The target was a nitroreductase family deazaflavin-dependent oxidoreductase from Actinomycetes.

Target sequence: MADLFVNVLRGHQWLYEKSGGLVGHRLLFGNPTLLLRTVGRKSGKDRTNALTYARDGKDYLVTASNGGSVRPPGWLANVKAKGDCEIQVGSERIAVTGRATYPDDPEYARRWALVDKVNGGRYSAYQEKTSRPIAVVVLSPR

Starting minibinder: SDDDDDDMTEEEKEELKREQLEFLRETFGSAAKAINKIYGKRMAKAAKDGDDKKYEKLYKKYKILMTFLVKFYAKQFKKVLNQ

Structure prediction before any mutation:
């Protein structure tokens, strides 16, 4: 199942990119989806990830859950190294500054609730599987 | 350690295959429906506006997306059916 799921996600990501964001912005379960474009910290090459997002005013929220893995996703390190990156929402490319937040942030619990609701509570289930606090990344338009 | 105990039963293999086929059917249907709805609506508007160049550009993109979707899913279905 995991390999098939990854292959289908890759196919849907291709459709999303090729359509300029018109198709597949909701992956698999109808969740709103953005493309996060970062620069690999060591390689310098462009990286693209399809992520479920929530809105918080003008900001976009994503989680660094990596499916409940003990290791955070690689894109989180890229955002921490260079906060200025780009997202694509629908057909629109938006310059953003990304900021990782953790439970010591006074807004973390509120933002967590927003992203967890969008994903039907799945992020809370992932947090139970790992001892690392899952970052909520705030993507603020520039 | 005897790795034969890690093997799936025939019943478990058949259940997994059914889950995989249903997952492919559902995600194919969702993607196909989205492409048809989005490009169908945009092509209809272009036709109503008399914008023949925009209509042809949309139709060309529609064909590219649908061709990819059909071929991509045919490959995934083949993998599941042949396992």
């Amino acid at each position: 199942m995991a390999d098939l799921f990854v292959n289908v996600l890759r196919g849907h990501q291709w459709l999303y990119e090729k359509s300029g964001g018109l198709v597949g912005h909701r992956l698999l379960f109808g969740n709103p989806t953005l493309l996060l474009r970062t620069v690999g910290r060591k390689s310098g090459k462009d990286r693209t990830n399809a992520l479920t997002y929530a809105r918080d005013g003008k900001d976009y929220l994503v989680t660094a859950s990596n499916g409940g893995s003990v290791r955070p996703p690689g894109w989180l390190a890229n955002v921490k190294a260079k906060g200025d990156c780009e997202i694509q929402v629908g057909s629109e490319r938006i310059a953003v500054t990304g900021r990782a937040t953790y439970p010591d942030d006074p807004e973390y619990a509120r933002r967590w609730a927003l992203v967890d609701k969008v994903n039907g509570g799945r992020y809370s289930a992932y947090q139970e599987k790992t001892s690392r606090p899952i970052a909520v990344v705030v993507l603020s338009p520039r | 350690s005897d790795d034969d105990d890690d093997d799936m039963t025939e019943e478990e293999k058949e259940e997994l295959k059914r889950e995989q086929l249903e997952f492919l059917r559902e995600t194919f249907g969702s993607a196909a429906k989205a492409i048809n709805k989005i490009y169908g609506k945009r092509m209809a508007k272009a036709a109503k506006d008399g914008d023949d160049k925009k209509y042809e550009k949309l139709y060309k993109k529609y064909k590219i997306l649908m061709t990819f979707l059909v071929k991509f899913y045919a490959k995934q279905f083949k993998k599941v059916l042949n396992q």

All structures and effects on binding below are a prediction model's presumably reasonable guesses, and none was measured.

Trial 1 made the swaps F23Y, R42I, F68V and Y73S in the starting binder, the first parent. Phe23 had packed against the target's Leu4, Phe5 and Val8, Arg42 against its Leu22, and Phe68 against its Gly11, Trp14 and Leu15, while Tyr73 hydrogen-bonded to its His12. The modelled interface deteriorated sharply. No reliable pose emerged, perhaps because aromatic packing and a hydrogen bond were removed together.

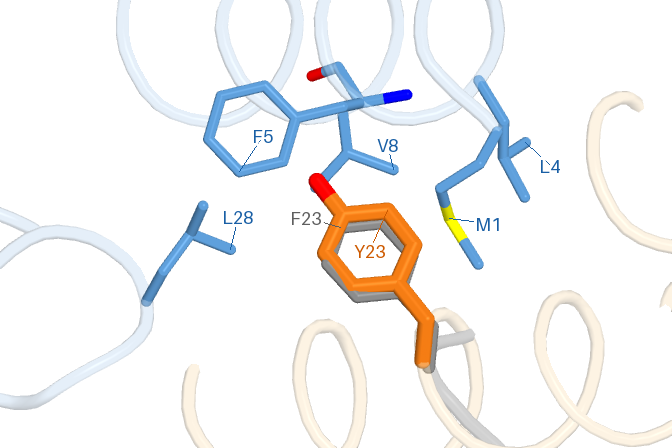
F23Y overlaid on the parent's pose, with the old side chain gray, the new one orange, and target residues including Leu4, Phe5 and Val8 blue. Throughout, dashed lines are the polar contacts of just the one model drawn; only those that persist from model to model count as bonds in the text.

Trial 2 paired I38T with L65V. The binder's Ile38 had rested on target Leu22 and Val23, and its Leu65 on target Leu15 and Lys18. The variant was predicted to bind worse. Its placement was uncertain, but valine may have been too short to replace leucine.

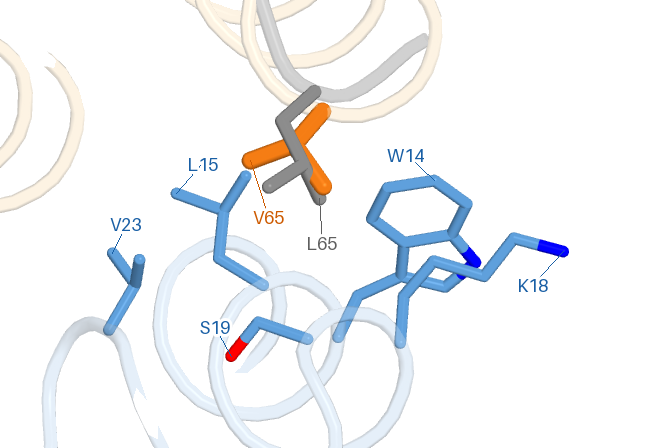
L65V on the parent's pose, near target Leu15 and Lys18.

Trial 3 combined E19R, F23L and Y39H. Phe23 had covered target Leu4, Phe5 and Val8, whereas Glu19 only grazed target Met1, and Tyr39 target Ser19, Leu22 and Val23. The modelled interaction got weaker. Without a dependable pose, the contacts offered no explanation.

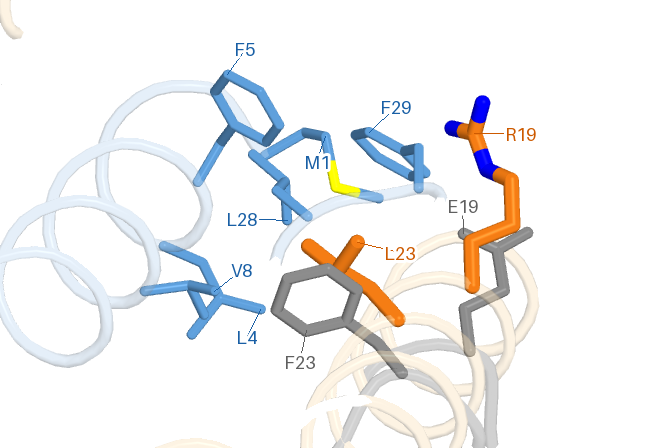
F23L and E19R beside target Met1, Leu4, Phe5 and Val8.

Trial 4 introduced D6K, E10P, S30R and F72H. Only Phe72 had made steady contact, with target Asn7, Val8 and Gly11. The modelled interface improved, and this design became the parent. His72 stayed against target Gly11 and hydrogen-bonded to the backbone of Asn7, a residue that also gained a hydrogen bond from binder Gln76. Arg30 brushed target Leu27, Phe29 and Gly30, while binder Thr27 lost its packing on Val8. A ring capable of hydrogen bonding plausibly suited this partly polar spot, though no swap was tested alone.

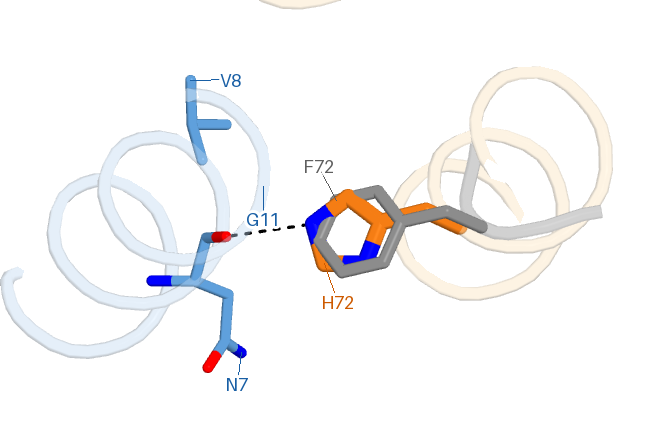
F72H with target Asn7, Val8 and Gly11.

Trial 5 tried I38Y, F68W, L69Y and V80T. Ile38 had contacted target Leu22 and Val23, Phe68 target Gly11, Trp14 and Leu15, and Val80 target Leu4; Leu69 had just reached target Leu15. The set was predicted to be severely damaging. It could not be placed reliably, and the enlarged side chains may have crowded the interface.

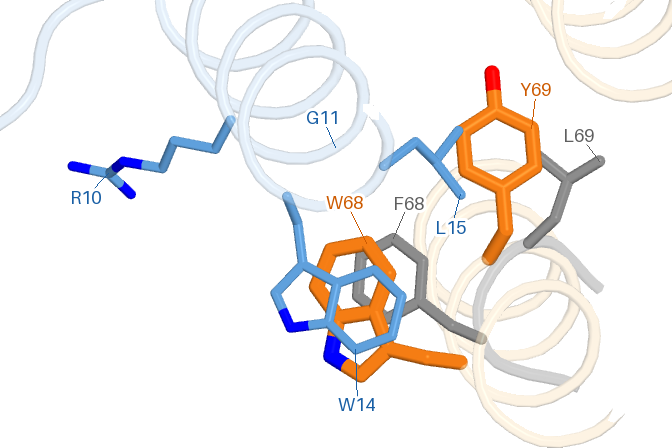
F68W and L69Y on the parent's pose, near target Gly11, Trp14 and Leu15.

Trial 6 made F23M, T27Q and I38S. In this parent, Phe23 lay against target Leu4, Phe5, Val8 and Phe29, Thr27 against target Leu28, and Ile38 against target Leu22 and Val23. Binding was predicted to be worse. Met23 lacked the Phe29 contact, Gln27 moved to target Val8 and His12, and Ser38 hydrogen-bonded to the Leu22 backbone. Binder Ile64 also left target Lys18. Several contacts formed elsewhere, but apparently did not make up for the lost packing.

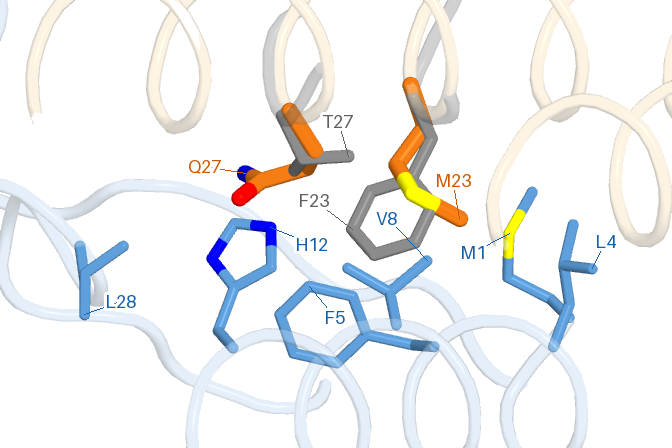
F23M and T27Q near target Phe5, Val8 and His12, with the parent overlaid on the new pose.

Trial 7 brought in L16K, T27N, I38V and I64L. The old residues had respectively touched the target's Met1 (lightly), Leu28, the Leu22 and Val23 pair, and Lys18. The modelled interface deteriorated. Asn27 turned to target Val8 and His12, the other swapped positions kept their partners, and binder Phe23 lost target Phe29. That loss echoed trial 6, suggesting that a hold on this target loop mattered.

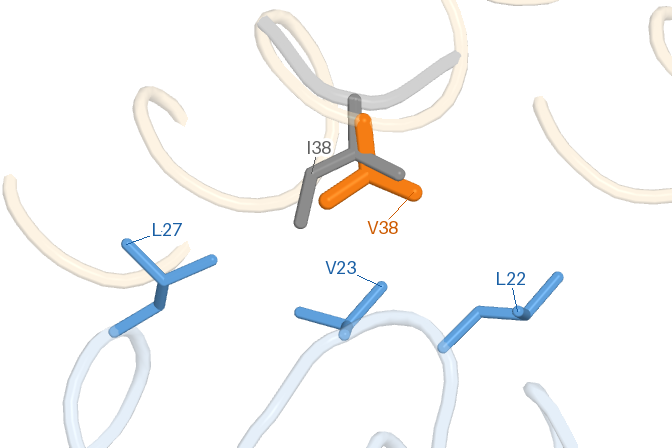
I38V near target Leu22, Val23 and Leu27, with the parent overlaid on the new pose.

Trial 8 combined R42H, K61D, L65I and L69V. Arg42 had leaned on target Leu22, and Lys61 had hydrogen-bonded to the backbone of target Lys18. Leu65 had packed against target Lys18 and Leu15, with binder Leu69 skimming the latter. The modelled interaction got much weaker. No trustworthy pose remained; possibly the beta-branched isoleucine and valine fitted this stretch of helix poorly.

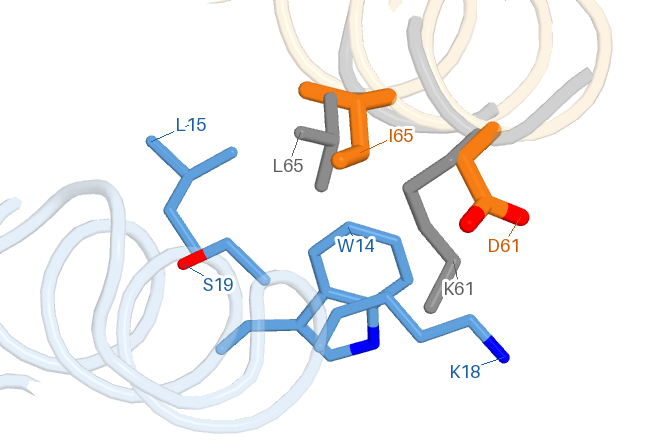
L65I and K61D on the parent's pose, near target Leu15 and Lys18.

Trial 9 paired I38A with I64E. Ile38 had sat on target Leu22 and Val23, and Ile64 on target Lys18. The pair was predicted to be advantageous and was carried forward. Ala38 kept only Leu22, while Glu64 packed against target Trp14 and Lys18 and formed a salt bridge with the lysine. Binder Leu65 also gained Trp14. Glutamate probably helped by offering both a carbon stem for packing and a complementary charge, although the alanine may have contributed.

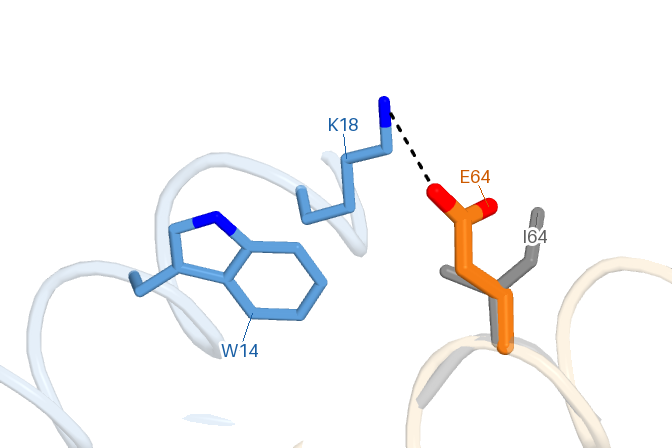
I64E with target Trp14 and Lys18.

Trial 10 made E22R, R30Y, L65V and H72F. Glu22 had no steady partner, Arg30 had touched target Leu27, and Leu65 target Trp14, Leu15 and Lys18. His72 had lain on target Gly11, bonded to the Asn7 backbone. The design was predicted to bind far worse. Phe72 met target Val8 and Gly11 without the hydrogen bond, Val65 hardly reached the target, Tyr30 shifted to target Leu28, and Arg22 stayed free. Binder Phe23 lost Phe29, and Glu64 lost Trp14. The missing bond and looser packing were likely causes.

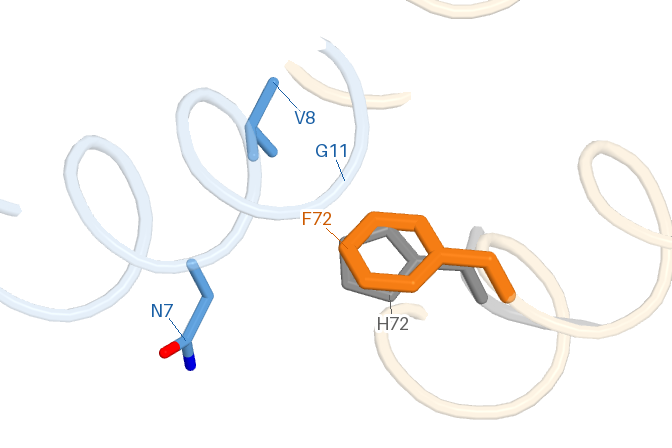
H72F with target Asn7, Val8 and Gly11.

Trial 11 tested F23R, E64K, F68H and Y73H. Phe23 had nestled among target Leu4, Phe5, Val8, Leu28 and Phe29, and Glu64 had paired with target Lys18. Phe68 had covered target Gly11, Trp14 and Leu15, and Tyr73 had engaged target Val8 and His12. The modelled interface deteriorated greatly. The pose was unresolved, but a charge in a hydrophobic cluster and a lysine facing another lysine were both plausible penalties.

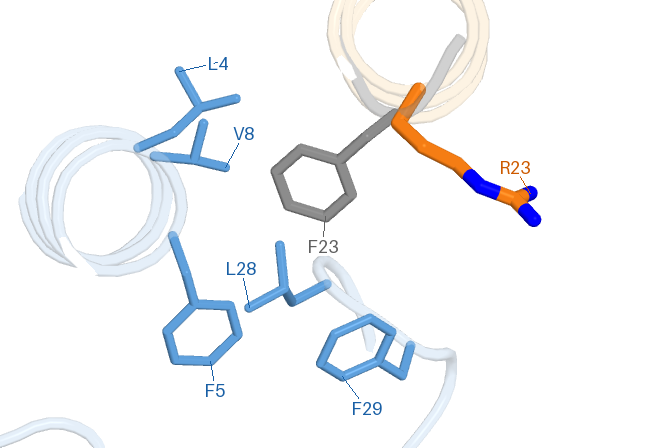
F23R on the parent's pose, among target Leu4, Phe5, Val8 and Phe29.

Trial 12 made Q20K and E64F. Gln20 had contacted target Met1 and Leu4, and Glu64 target Trp14 and Lys18. The swaps were predicted to be damaging. Lys20 retained both neighbours, whereas Phe64 kept only Trp14, so the lost salt bridge seemed the likelier cause.

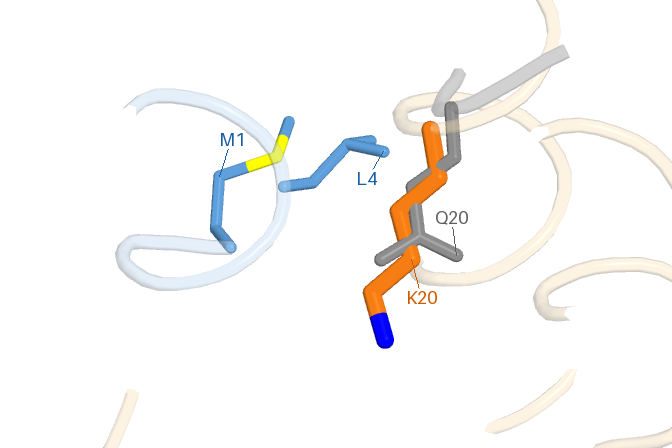
Q20K with target Met1 and Leu4.

Trial 13 introduced R42F, L65F and Y73K. Arg42 had adjoined target Leu22, Leu65 target Trp14, Leu15 and Lys18, and Tyr73 target Val8 and His12. The modelled interaction became far weaker. No convincing pose was found; extra bulk at position 65 or loss of the tyrosine's hydrogen bond could have been responsible.

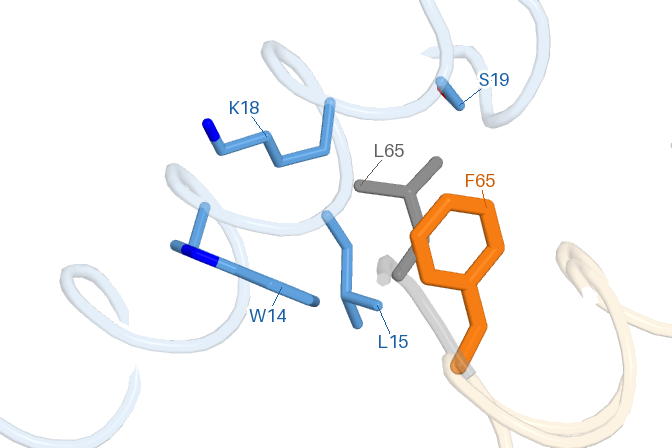
L65F near target Trp14, Leu15 and Lys18.

Trial 14 combined L24I, A38M and E64K. Leu24 had touched target Leu4, Ala38 target Leu22, and Glu64 target Trp14 and Lys18. Much worse binding was predicted. The binder had no settled placement, and as in trial 11, charge reversal opposite Lys18 was a reasonable suspect.

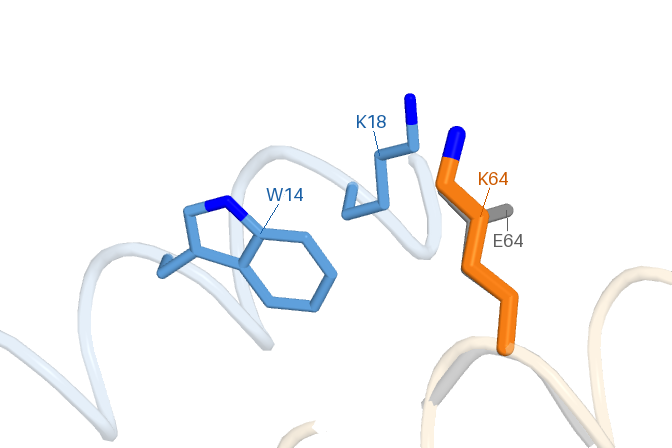
E64K on the parent's pose, near target Trp14 and Lys18.

Trial 15 tried I35P, L65Y and Q76N. Ile35 had rested on target Val23, and Leu65 on target Trp14, Leu15 and Lys18. Gln76 had touched target Leu4 and hydrogen-bonded to Asn7. The combination was predicted to be highly damaging. The pose shifted, with Tyr65 leaving Trp14, reaching target Ser19 and Val23, and bonding to the Lys18 backbone. Pro35 scarcely met Val23, and the shorter Asn76 lost Asn7. Proline may have disturbed the binder's first helix while the bulky tyrosine displaced the second.

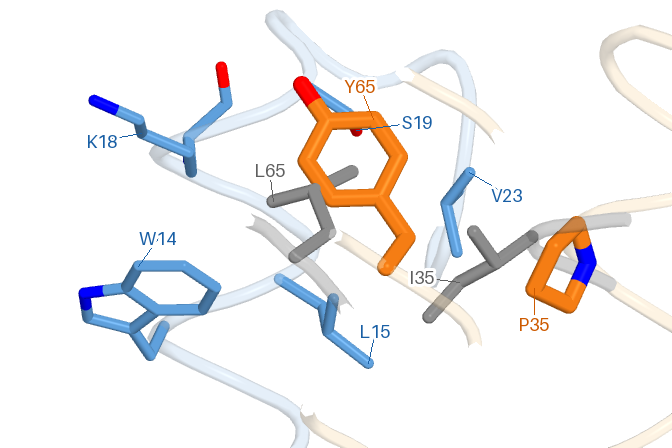
L65Y and I35P near target Leu15, Lys18, Ser19 and Val23.

Trial 16 made F23I, T27Q and F68Y. Phe23 had contacted target Leu4, Phe5, Val8, Leu28 and Phe29, and Phe68 target Gly11, Trp14 and Leu15. Thr27 had grazed target Val8, His12 and Leu28. The swaps were predicted to be tolerated, with no clear change, and the parent was kept. Ile23 packed against target Met1, Leu4 and Phe5, Gln27 against Val8 and Leu28, and Tyr68 against Gly11 and Trp14. Closer packing at position 27 may have offset the losses.

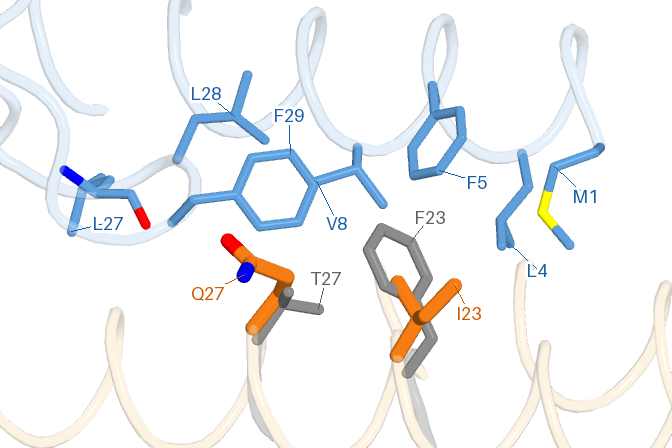
F23I and T27Q near target Leu4, Phe5, Val8 and Leu28.

Trial 17 combined Q20A, F23I and F28Y. Gln20 had touched target Met1 and Leu4, Phe23 had occupied the same hydrophobic cluster, and Phe28 had no steady target contact. The modelled interaction got stronger, and the swaps were kept. Ile23 held target Leu4, Phe5 and Phe29, Ala20 made only glancing contact, and Tyr28 still had no steady partner. Binder Thr27 gained target Leu27, and Arg30 gained target Phe29, although Tyr73 and Val80 lost packing. A closer fit to the target loop was a possible reason, but no single swap could be credited.

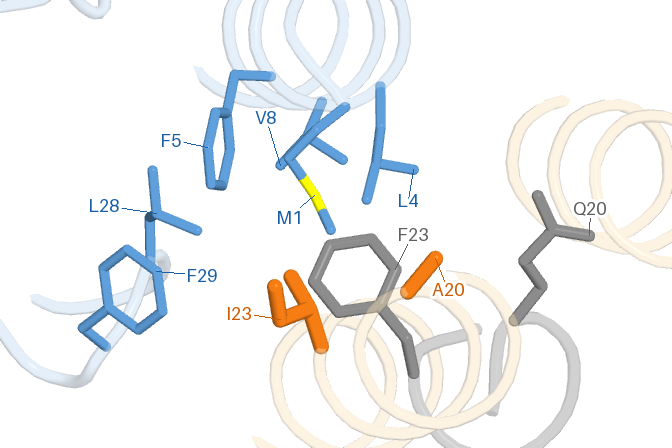
F23I and Q20A near target Met1, Leu4, Phe5 and Phe29.

The design from trial 17 was the best overall, with a confidently modelled interface, and was predicted to bind far better than the start. It carried D6K, E10P, Q20A, F23I, F28Y, S30R, I38A, I64E and F72H.

Final sequence: SDDDDKDMTPEEKEELKREALEILRETYGRAAKAINKAYGKRMAKAAKDGDDKKYEKLYKKYKELMTFLVKHYAKQFKKVLNQ

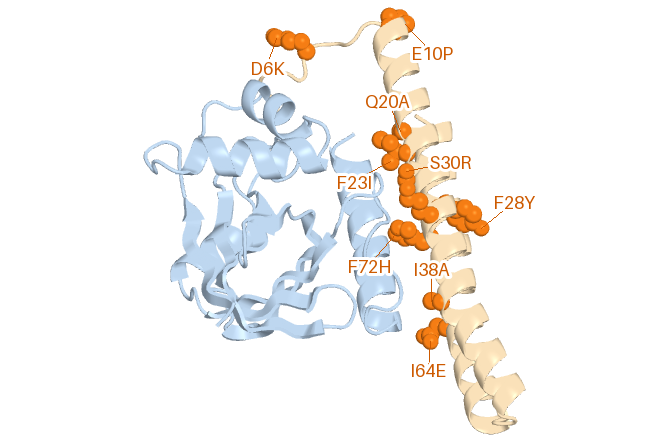
The final complex, with the target pale blue, the binder pale orange, and side chains that differ from the start as orange spheres.

The predictions favored two binder helices presenting a mostly hydrophobic face with a few polar anchors. On the first, position 23 suited isoleucine or phenylalanine against target Leu4, Phe5 and Phe29, supported by binder Leu24. Thr27, Arg30 and Ala31 met the target loop around Leu27, while Ile35 and Arg42 covered target Val23 and Leu22, and alanine sufficed at 38. On the second, the favored residues were glutamate at 64 opposite target Lys18, leucine at 65 against target Trp14, Leu15 and Lys18, and phenylalanine or perhaps tyrosine at 68 over target Gly11. His72 and Gln76 supplied hydrogen bonds to target Asn7.

The predictions disfavored arginine at 23, lysine at 64, beta-branched or aromatic replacements at 65, proline at 35, and loss of the hydrogen-bonding ring at 72. Because the swaps always came in groups, each of these preferences remained an inference.